# Substitutions in a minibinder against TSTD1

The starting design was an 89-residue helical minibinder modelled against thiosulfate sulfurtransferase like domain containing 1 (TSTD1). All structures and changes in binding described here were computed, not measured.

Target sequence: MAGGSRAPSPAPTVSLPELRSLLASGQARLIDVRSREEVAAGTIPGALNIPVSELESALQMEPAAFQALYSAEKPKREDENLIFFCQVGKRGSQATQLARGLGYTGARNYAGAYREWLEKDG

Starting binder: MKRLKRIFDEMYEVYKKLITDPGEREMLEDIKRLVEEGMKRRLSKKELRILLNNLLESLYILKENNAPEEYVRKAREEIEAAKEELRKA

Computed backbone of the complex, before any changes:
Amino acid sequence: MAGGSRAPSPAPTVSLPELRSLLASGQARLIDVRSREEVAAGTIPGALNIPVSELESALQMEPAAFQALYSAEKPKREDENLIFFCQVGKRGSQATQLARGLGYTGARNYAGAYREWLEKDG
Amino acid sequence: MKRLKRIFDEMYEVYKKLITDPGEREMLEDIKRLVEEGMKRRLSKKELRILLNNLLESLYILKENNAPEEYVRKAREEIEAAKEELRKA
Repeated sequence: MAGGSRAPSPAPTVSLPELRSLLASGQARLIDVRSREEVAAGTIPGALNIPVSELESALQMEPAAFQALYSAEKPKREDENLIFFCQVGKRGSQATQLARGLGYTGARNYAGAYREWLEKDG
Repeated sequence: MKRLKRIFDEMYEVYKKLITDPGEREMLEDIKRLVEEGMKRRLSKKELRILLNNLLESLYILKENNAPEEYVRKAREEIEAAKEELRKA
């Protein structure tokens, strides 16, 4: 069997210092994959909320449908700094692997997640 | 904080049974630590925001595991108690 199944690899990550740099330069596209109820209590400024349960459908829908549902431009597969995060890192890792499987090869997980953001930036 | 601690003490074993991921487990122990500290001193706004968001994650875990409605209701009471503390902070 040529190639076989690729073994699962850890989701690539971005550190808080790099995230801060990307945000300061306007280069980060942040996706908060927590539930809507969680995000109602706050998120990282500029983040788009797409609960992880909806993410596969969201990334597969037509761009016009995405715009209508999320009031934001759908990420392009070539986007380099598509960054997912959640509260503790678990859903963010899942989201990153899912997005990469759909061709978003620049997707990364902010593994420190919202818990770290609150602790260090507030 | 008395009400929040009482409810969390009842819920701790429920959360422990459902939480197996290392990050979720660390979060649960952080909730416990903050609740215990809150009985000794006034928590800061930052600490209360962390507590609130960790309790919201715990509610998410209960719902994902189809926990009995009684436990979901108690988790919402924890969240409301934390929101009240944050409003006062």

The binder's third helix supplied much of the interface. Toward one end, Lys46, Ile50 and Asn53 met the target helix carrying Tyr114, Leu118 and Glu119. Farther along, Asn54, Leu56, Glu57 and Tyr60 faced a polar patch formed by target Glu37, Glu38, Gln87 and Arg91. The binder's second helix reached target Val88, Lys90 and Arg115, and its fourth helix reached Glu37.

Each variant was compared with the parent sequence, meaning the best design up to that point.

## Glu24Phe

Glu24Phe, in the binder's second helix, was predicted to destabilize the complex greatly. The glutamate had formed a salt bridge with target Lys90, whereas the phenylalanine lay against Lys90 and Val88. Nonpolar contact was apparently a poor replacement for the charge pair, and Glu24 stayed.

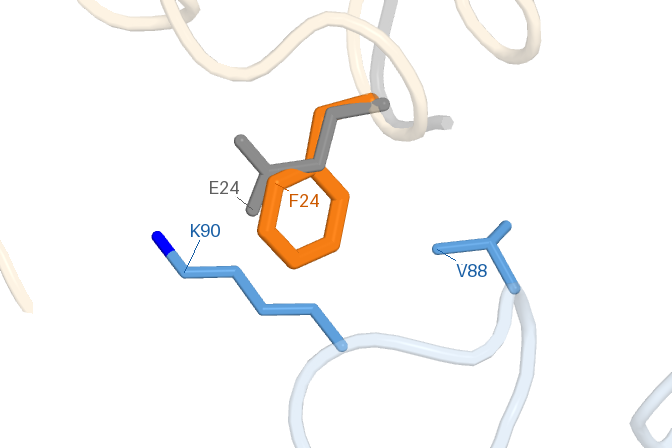
Glu24Phe beside target Val88 and Lys90, with the old side chain in gray, the new one in orange and target residues in blue. Throughout, dashed lines are the polar contacts of just the one model drawn; the text goes by what most predictions agree on, which may be fewer bonds.

## Arg49Tyr

With Arg49Tyr in the third helix, predicted affinity was much lower. The arginine had donated a hydrogen bond to the backbone of Gly122, the target's last residue. Losing that bond may have mattered, but the variant could not be placed reliably on the target, so the tyrosine's contacts are unknown. The parent sequence kept its arginine.

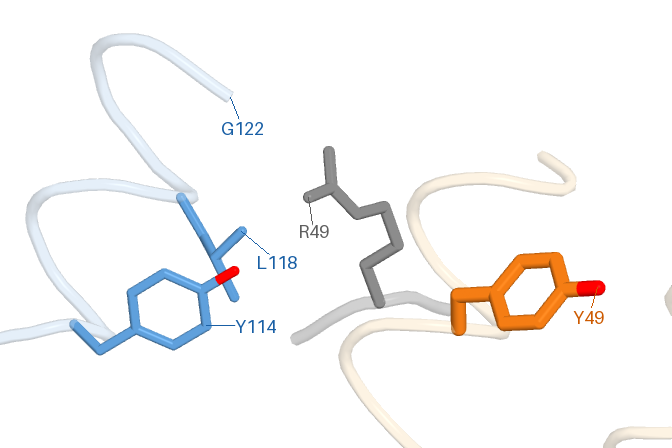
Arg49Tyr, laid onto the parent's pose, near target Tyr114, Leu118 and Gly122.

## Tyr60Arg

Farther along the same helix, Tyr60Arg was predicted to be strongly destabilizing. The tyrosine had rested against target Arg91. The new arginine also touched Arg91, but in doing so put two positive charges close together. Repulsion is the likely explanation, and the substitution was dropped.

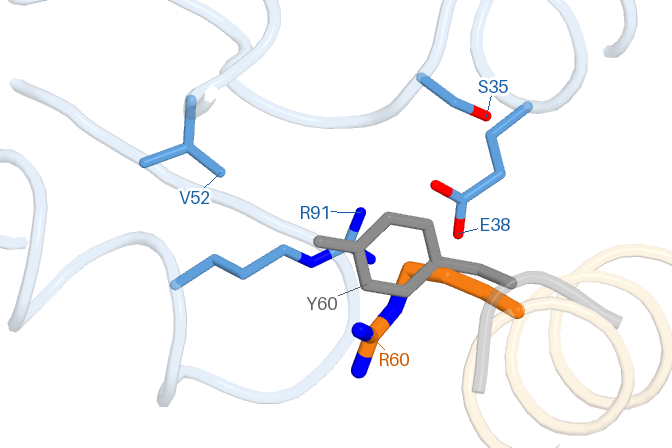
Tyr60Arg with target Ser35, Glu38, Val52 and Arg91.

## Ile50Leu

Ile50Leu left predicted affinity about the same. In the third helix, isoleucine had sat against target Leu118 and Glu119, while leucine touched Leu118 and Arg115. Both are hydrophobic and of equal size, and preserving the Leu118 contact may have been enough. Ile50 was retained.

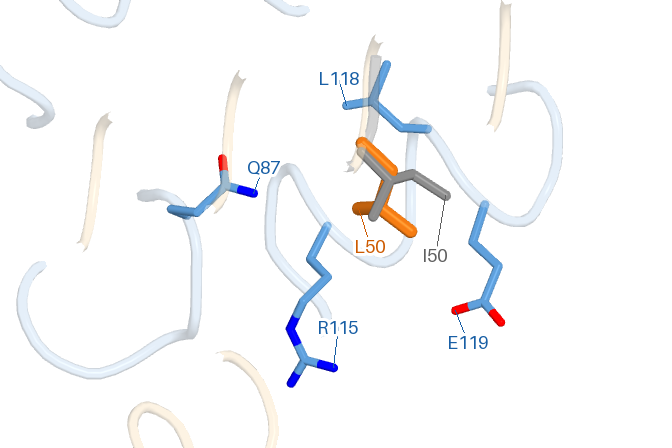
Ile50Leu among target Gln87, Arg115, Leu118 and Glu119.

## Leu56Asn

Predicted affinity fell sharply with Leu56Asn, also in the third helix. Leucine had fitted against target Glu37 and Glu38, but asparagine only grazed Glu38 and Ala41. Binder Ile50 also lost its contact with target Glu119.

Although glutamate ends in a charge, its carbon stem offers a surface for nonpolar packing. Leucine probably covered that surface better than the polar asparagine could, and it stayed in place.

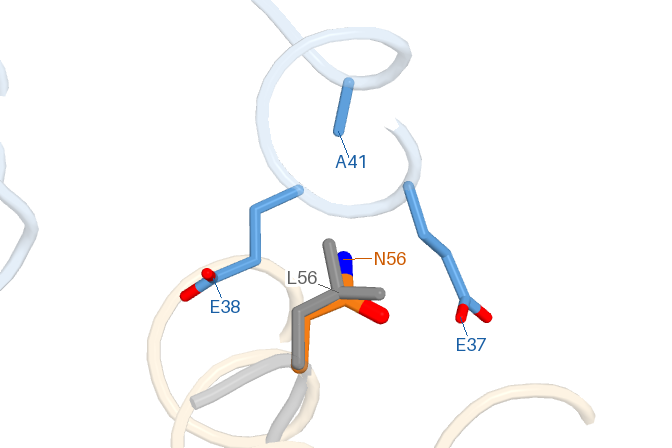
Leu56Asn facing target Glu37, Glu38 and Ala41.

## Asn54His

Asn54His, in the middle of the third helix, was predicted to stabilize the complex. Histidine preserved the hydrogen bond that asparagine had made to target Gln87 and also leaned against Arg115, although binder Asn53 lost contact with target Leu118. The ring seems to have helped by offering more surface while doing the same polar job. This variant became the parent sequence.

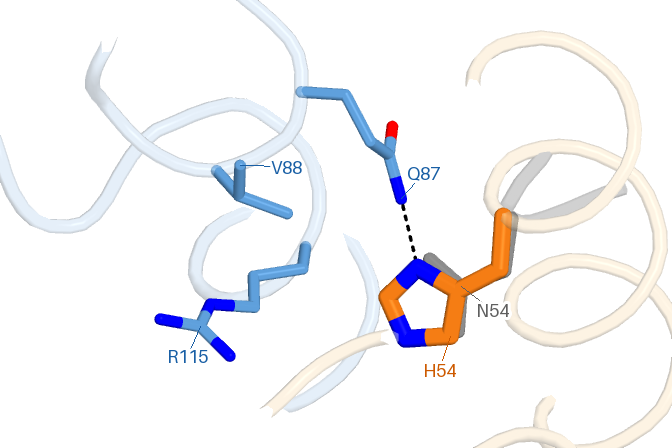
Asn54His alongside target Gln87, Val88 and Arg115.

## Glu57Arg

On the His54 background, Glu57Arg lowered predicted affinity. The glutamate had occupied a spot of mixed charge opposite the third helix: it touched target Gln87 and formed a salt bridge with Arg91, but lay close to the negative Glu38. Arginine touched Gln87 and Arg91 while bringing its positive charge near both Lys90 and Arg91, which probably explains the decline.

Elsewhere, binder Tyr60 traded its contact with target Arg91 for Ser35, and binder Lys46 gained contact with target Leu118. The substitution was not kept.

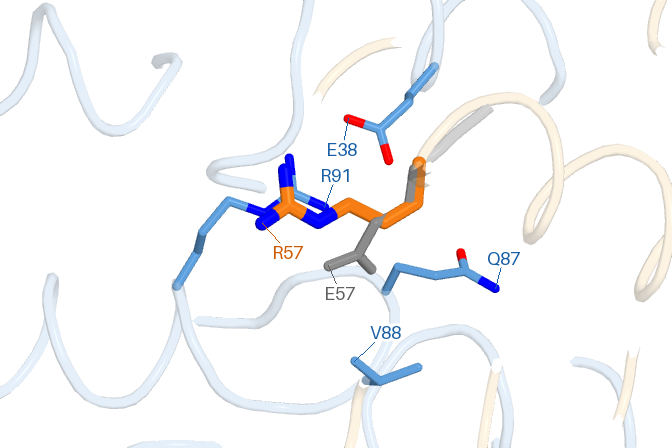
Glu57Arg amid target Glu38, Gln87, Val88 and Arg91.

## Glu57Asn

At the same position, Glu57Asn raised predicted affinity. Asparagine stayed against target Gln87 and replaced the salt bridge to Arg91 with a hydrogen bond, leaving no like charge beside Glu38. Binder Asn53 also regained its contact with target Leu118.

Taken with the arginine result, this suggests that a side chain of either charge meets some repulsion here, which a neutral amide avoids. Asn57 joined His54 in the parent sequence.

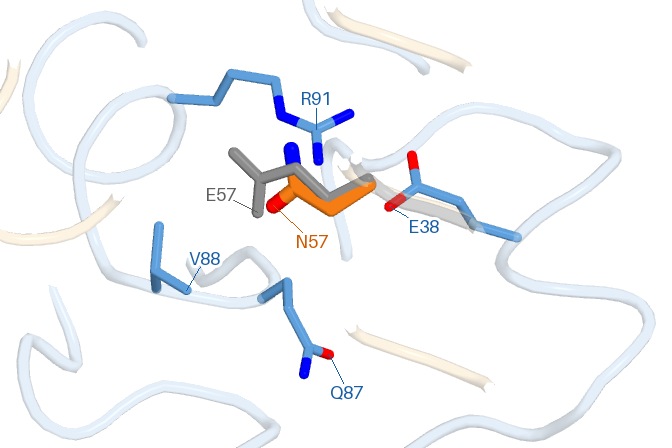
Glu57Asn with target Glu38, Gln87, Val88 and Arg91.

## Leu59Lys

Leu59Lys made little difference to the predicted stability of the complex. This third-helix leucine had only brushed target Glu37. Lysine formed a salt bridge with it, and binder Leu56 came back into contact with it too.

However, binder Lys63 and Arg76, which both paired with Glu37 in the parent by this stage, lost their salt bridges. The new lysine seems to have displaced existing partners for no net gain, so Leu59 remained.

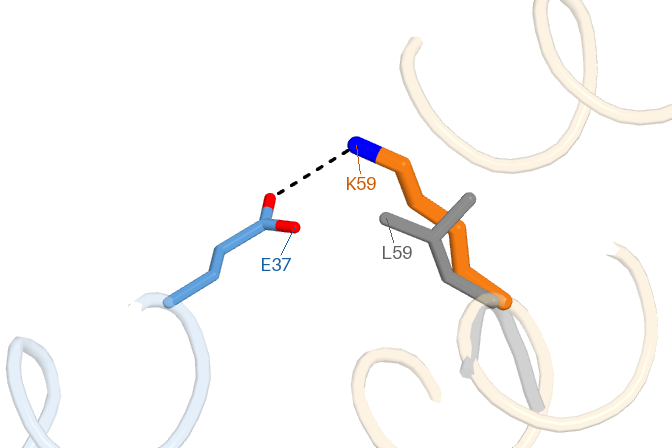
Leu59Lys next to target Glu37.

## Ile50Val

Predicted affinity was essentially unchanged by Ile50Val. The shorter side chain still reached target Leu118 but no longer touched Glu119. As with leucine, this points to Leu118 as the more important partner for position 50. The parent sequence was left as it was.

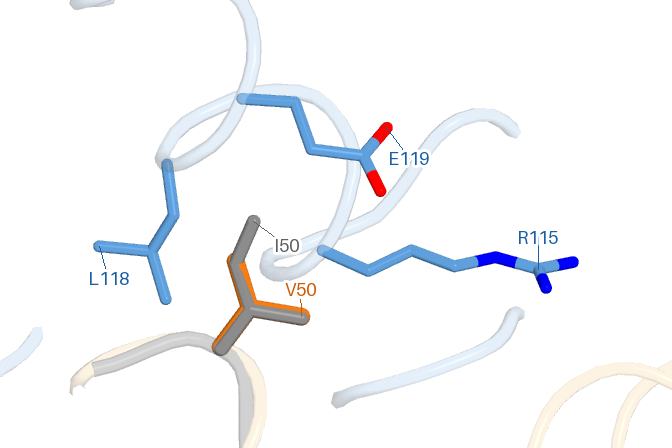
Ile50Val near target Arg115, Leu118 and Glu119.

## Tyr60Val

Tyr60Val was predicted to be roughly neutral and was not carried forward. Valine touched target Glu38 where tyrosine had touched Arg91. Meanwhile, binder Leu56 gained contact with target Glu37, and binder Lys63 lost its salt bridge to that residue.

The aromatic ring thus looked dispensable. That supports charge as the problem with Tyr60Arg, although the two substitutions were made in different parent sequences.

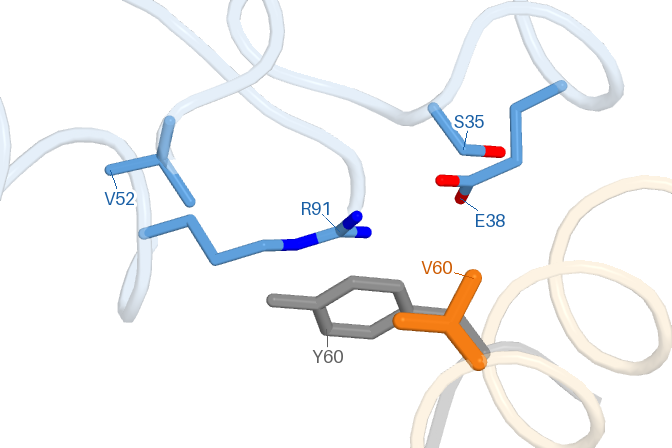
Tyr60Val among target Ser35, Glu38, Val52 and Arg91.

## Lys63His

With Lys63His, late in the third helix, predicted affinity held about level. The lysine's salt bridge to target Glu37 disappeared, and histidine found no lasting contact. Binder Arg76 also paired with Glu37, which may have made the loss tolerable. The parent sequence kept Lys63.

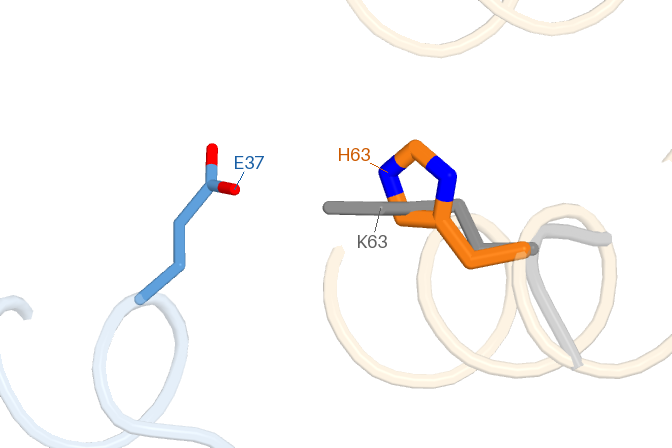
Lys63His and target Glu37.

## Arg76Lys

In the fourth helix, Arg76Lys had no clear effect on predicted affinity and was not adopted. Despite keeping the positive charge, lysine did not maintain the arginine's salt bridge to target Glu37 or settle against anything else on the target. Binder Lys63 was still available, so either partner for Glu37 may have been sufficient alone.

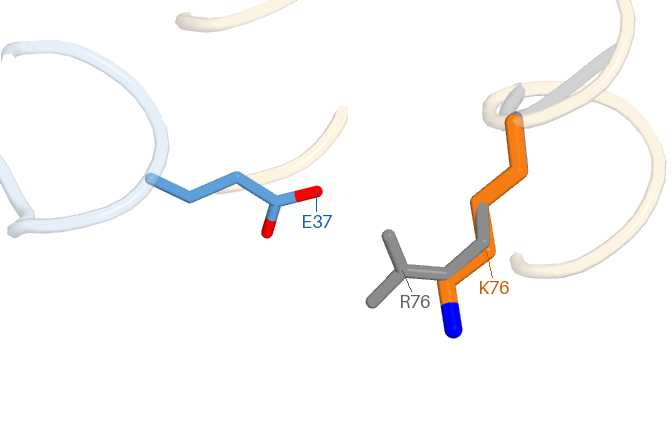
Arg76Lys with target Glu37.

## Glu36Arg

The charge reversal Glu36Arg, in the second helix, left the modelled complex about as stable as before. Neither side chain made a persistent contact with the target, which probably explains the indifference. Glu36 stayed.

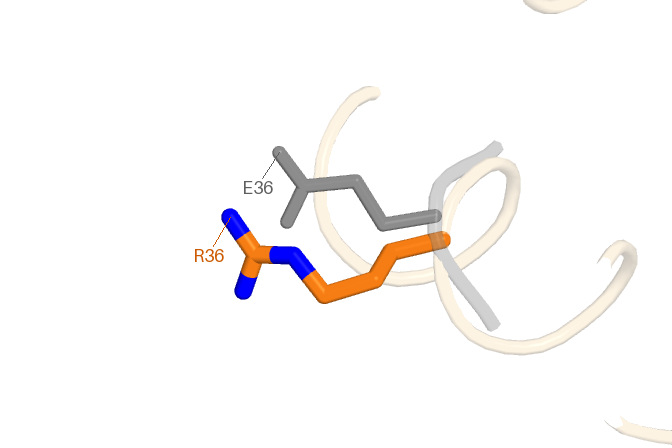
Glu36Arg, with no target residue close enough to be drawn.

## Glu26Asn

Glu26Asn, also in the second helix, gave a predicted affinity similar to the parent's. The glutamate had formed a salt bridge with target Arg115, while asparagine did not consistently touch the target. This charge pair apparently contributed little, though the contacts alone do not show why. The substitution was set aside.

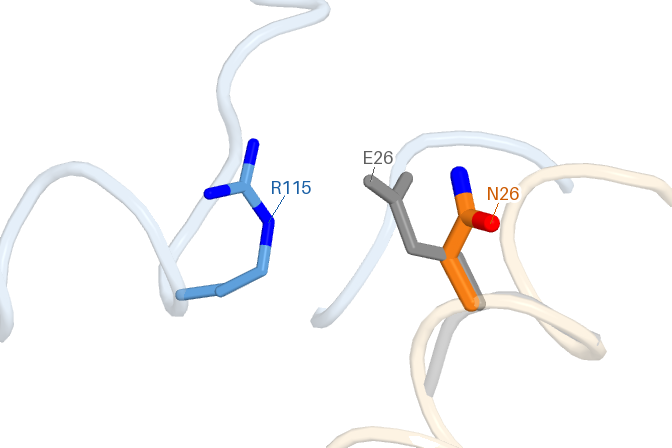
Glu26Asn shown with target Arg115.

## Lys46Arg

Near the start of the third helix, Lys46Arg was predicted to neither stabilize nor destabilize the complex appreciably. Lysine had lain against target Glu119 and hydrogen-bonded to its backbone. Arginine lost that bond but touched both Leu118 and Glu119, perhaps an even exchange. Lys46 was retained.

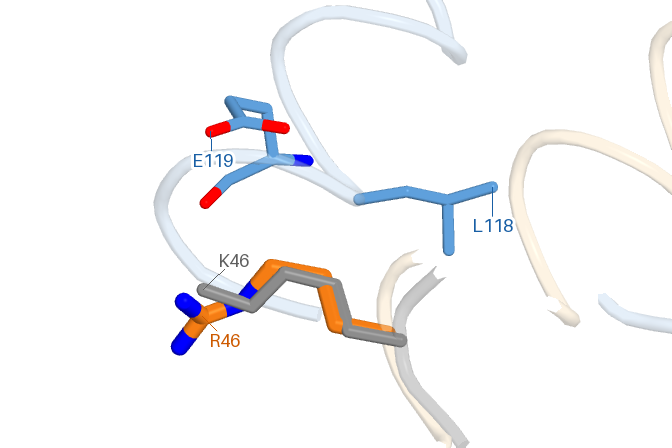
Lys46Arg beside target Leu118 and Glu119.

## The resulting design

The best design carried Asn54His and Glu57Asn. Its predicted affinity was much higher than that of the starting design, and its interface was modelled with confidence.

Final binder: MKRLKRIFDEMYEVYKKLITDPGEREMLEDIKRLVEEGMKRRLSKKELRILLNHLLNSLYILKENNAPEEYVRKAREEIEAAKEELRKA

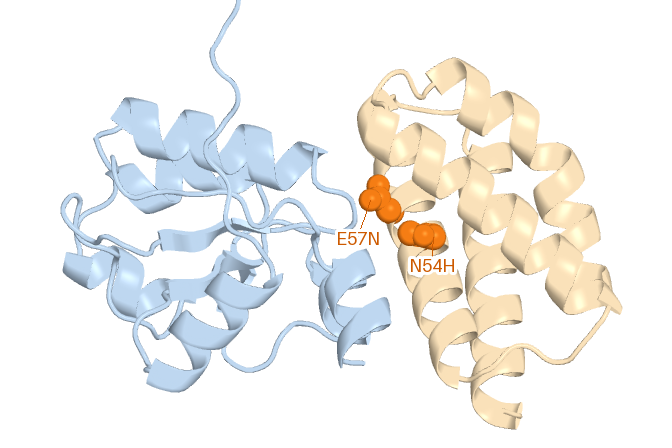
The final complex, with the target in pale blue, the binder in pale orange and the side chains from Asn54His and Glu57Asn as orange spheres.

## What this target wants from a binder

The predictions favor an interface built around the binder's third helix, with polar side chains at its center. Histidine at 54 suits target Gln87 and Arg115, while a neutral asparagine at 57 suits the mixed charges of Glu38 and Arg91. On either side, they favor leucine at 56 against target Glu38 and an aliphatic residue at 50 against Leu118, where isoleucine, leucine and valine performed alike. Binder Asn53, hydrogen-bonded to target Arg34, and Met27, against target Val88, also belong to the interface but were never varied.

The predictions also favor keeping binder Glu24 opposite target Lys90 and keeping Arg49, although each was tested with only one replacement and the role of Arg49 remains unclear. The salt bridges from binder positions 26, 63 and 76 could each be lost individually at little predicted cost. The changes to avoid are arginine at 57 or 60, close to target Arg91, a small polar residue at 56, and the aromatic replacements tried at 24 and 49.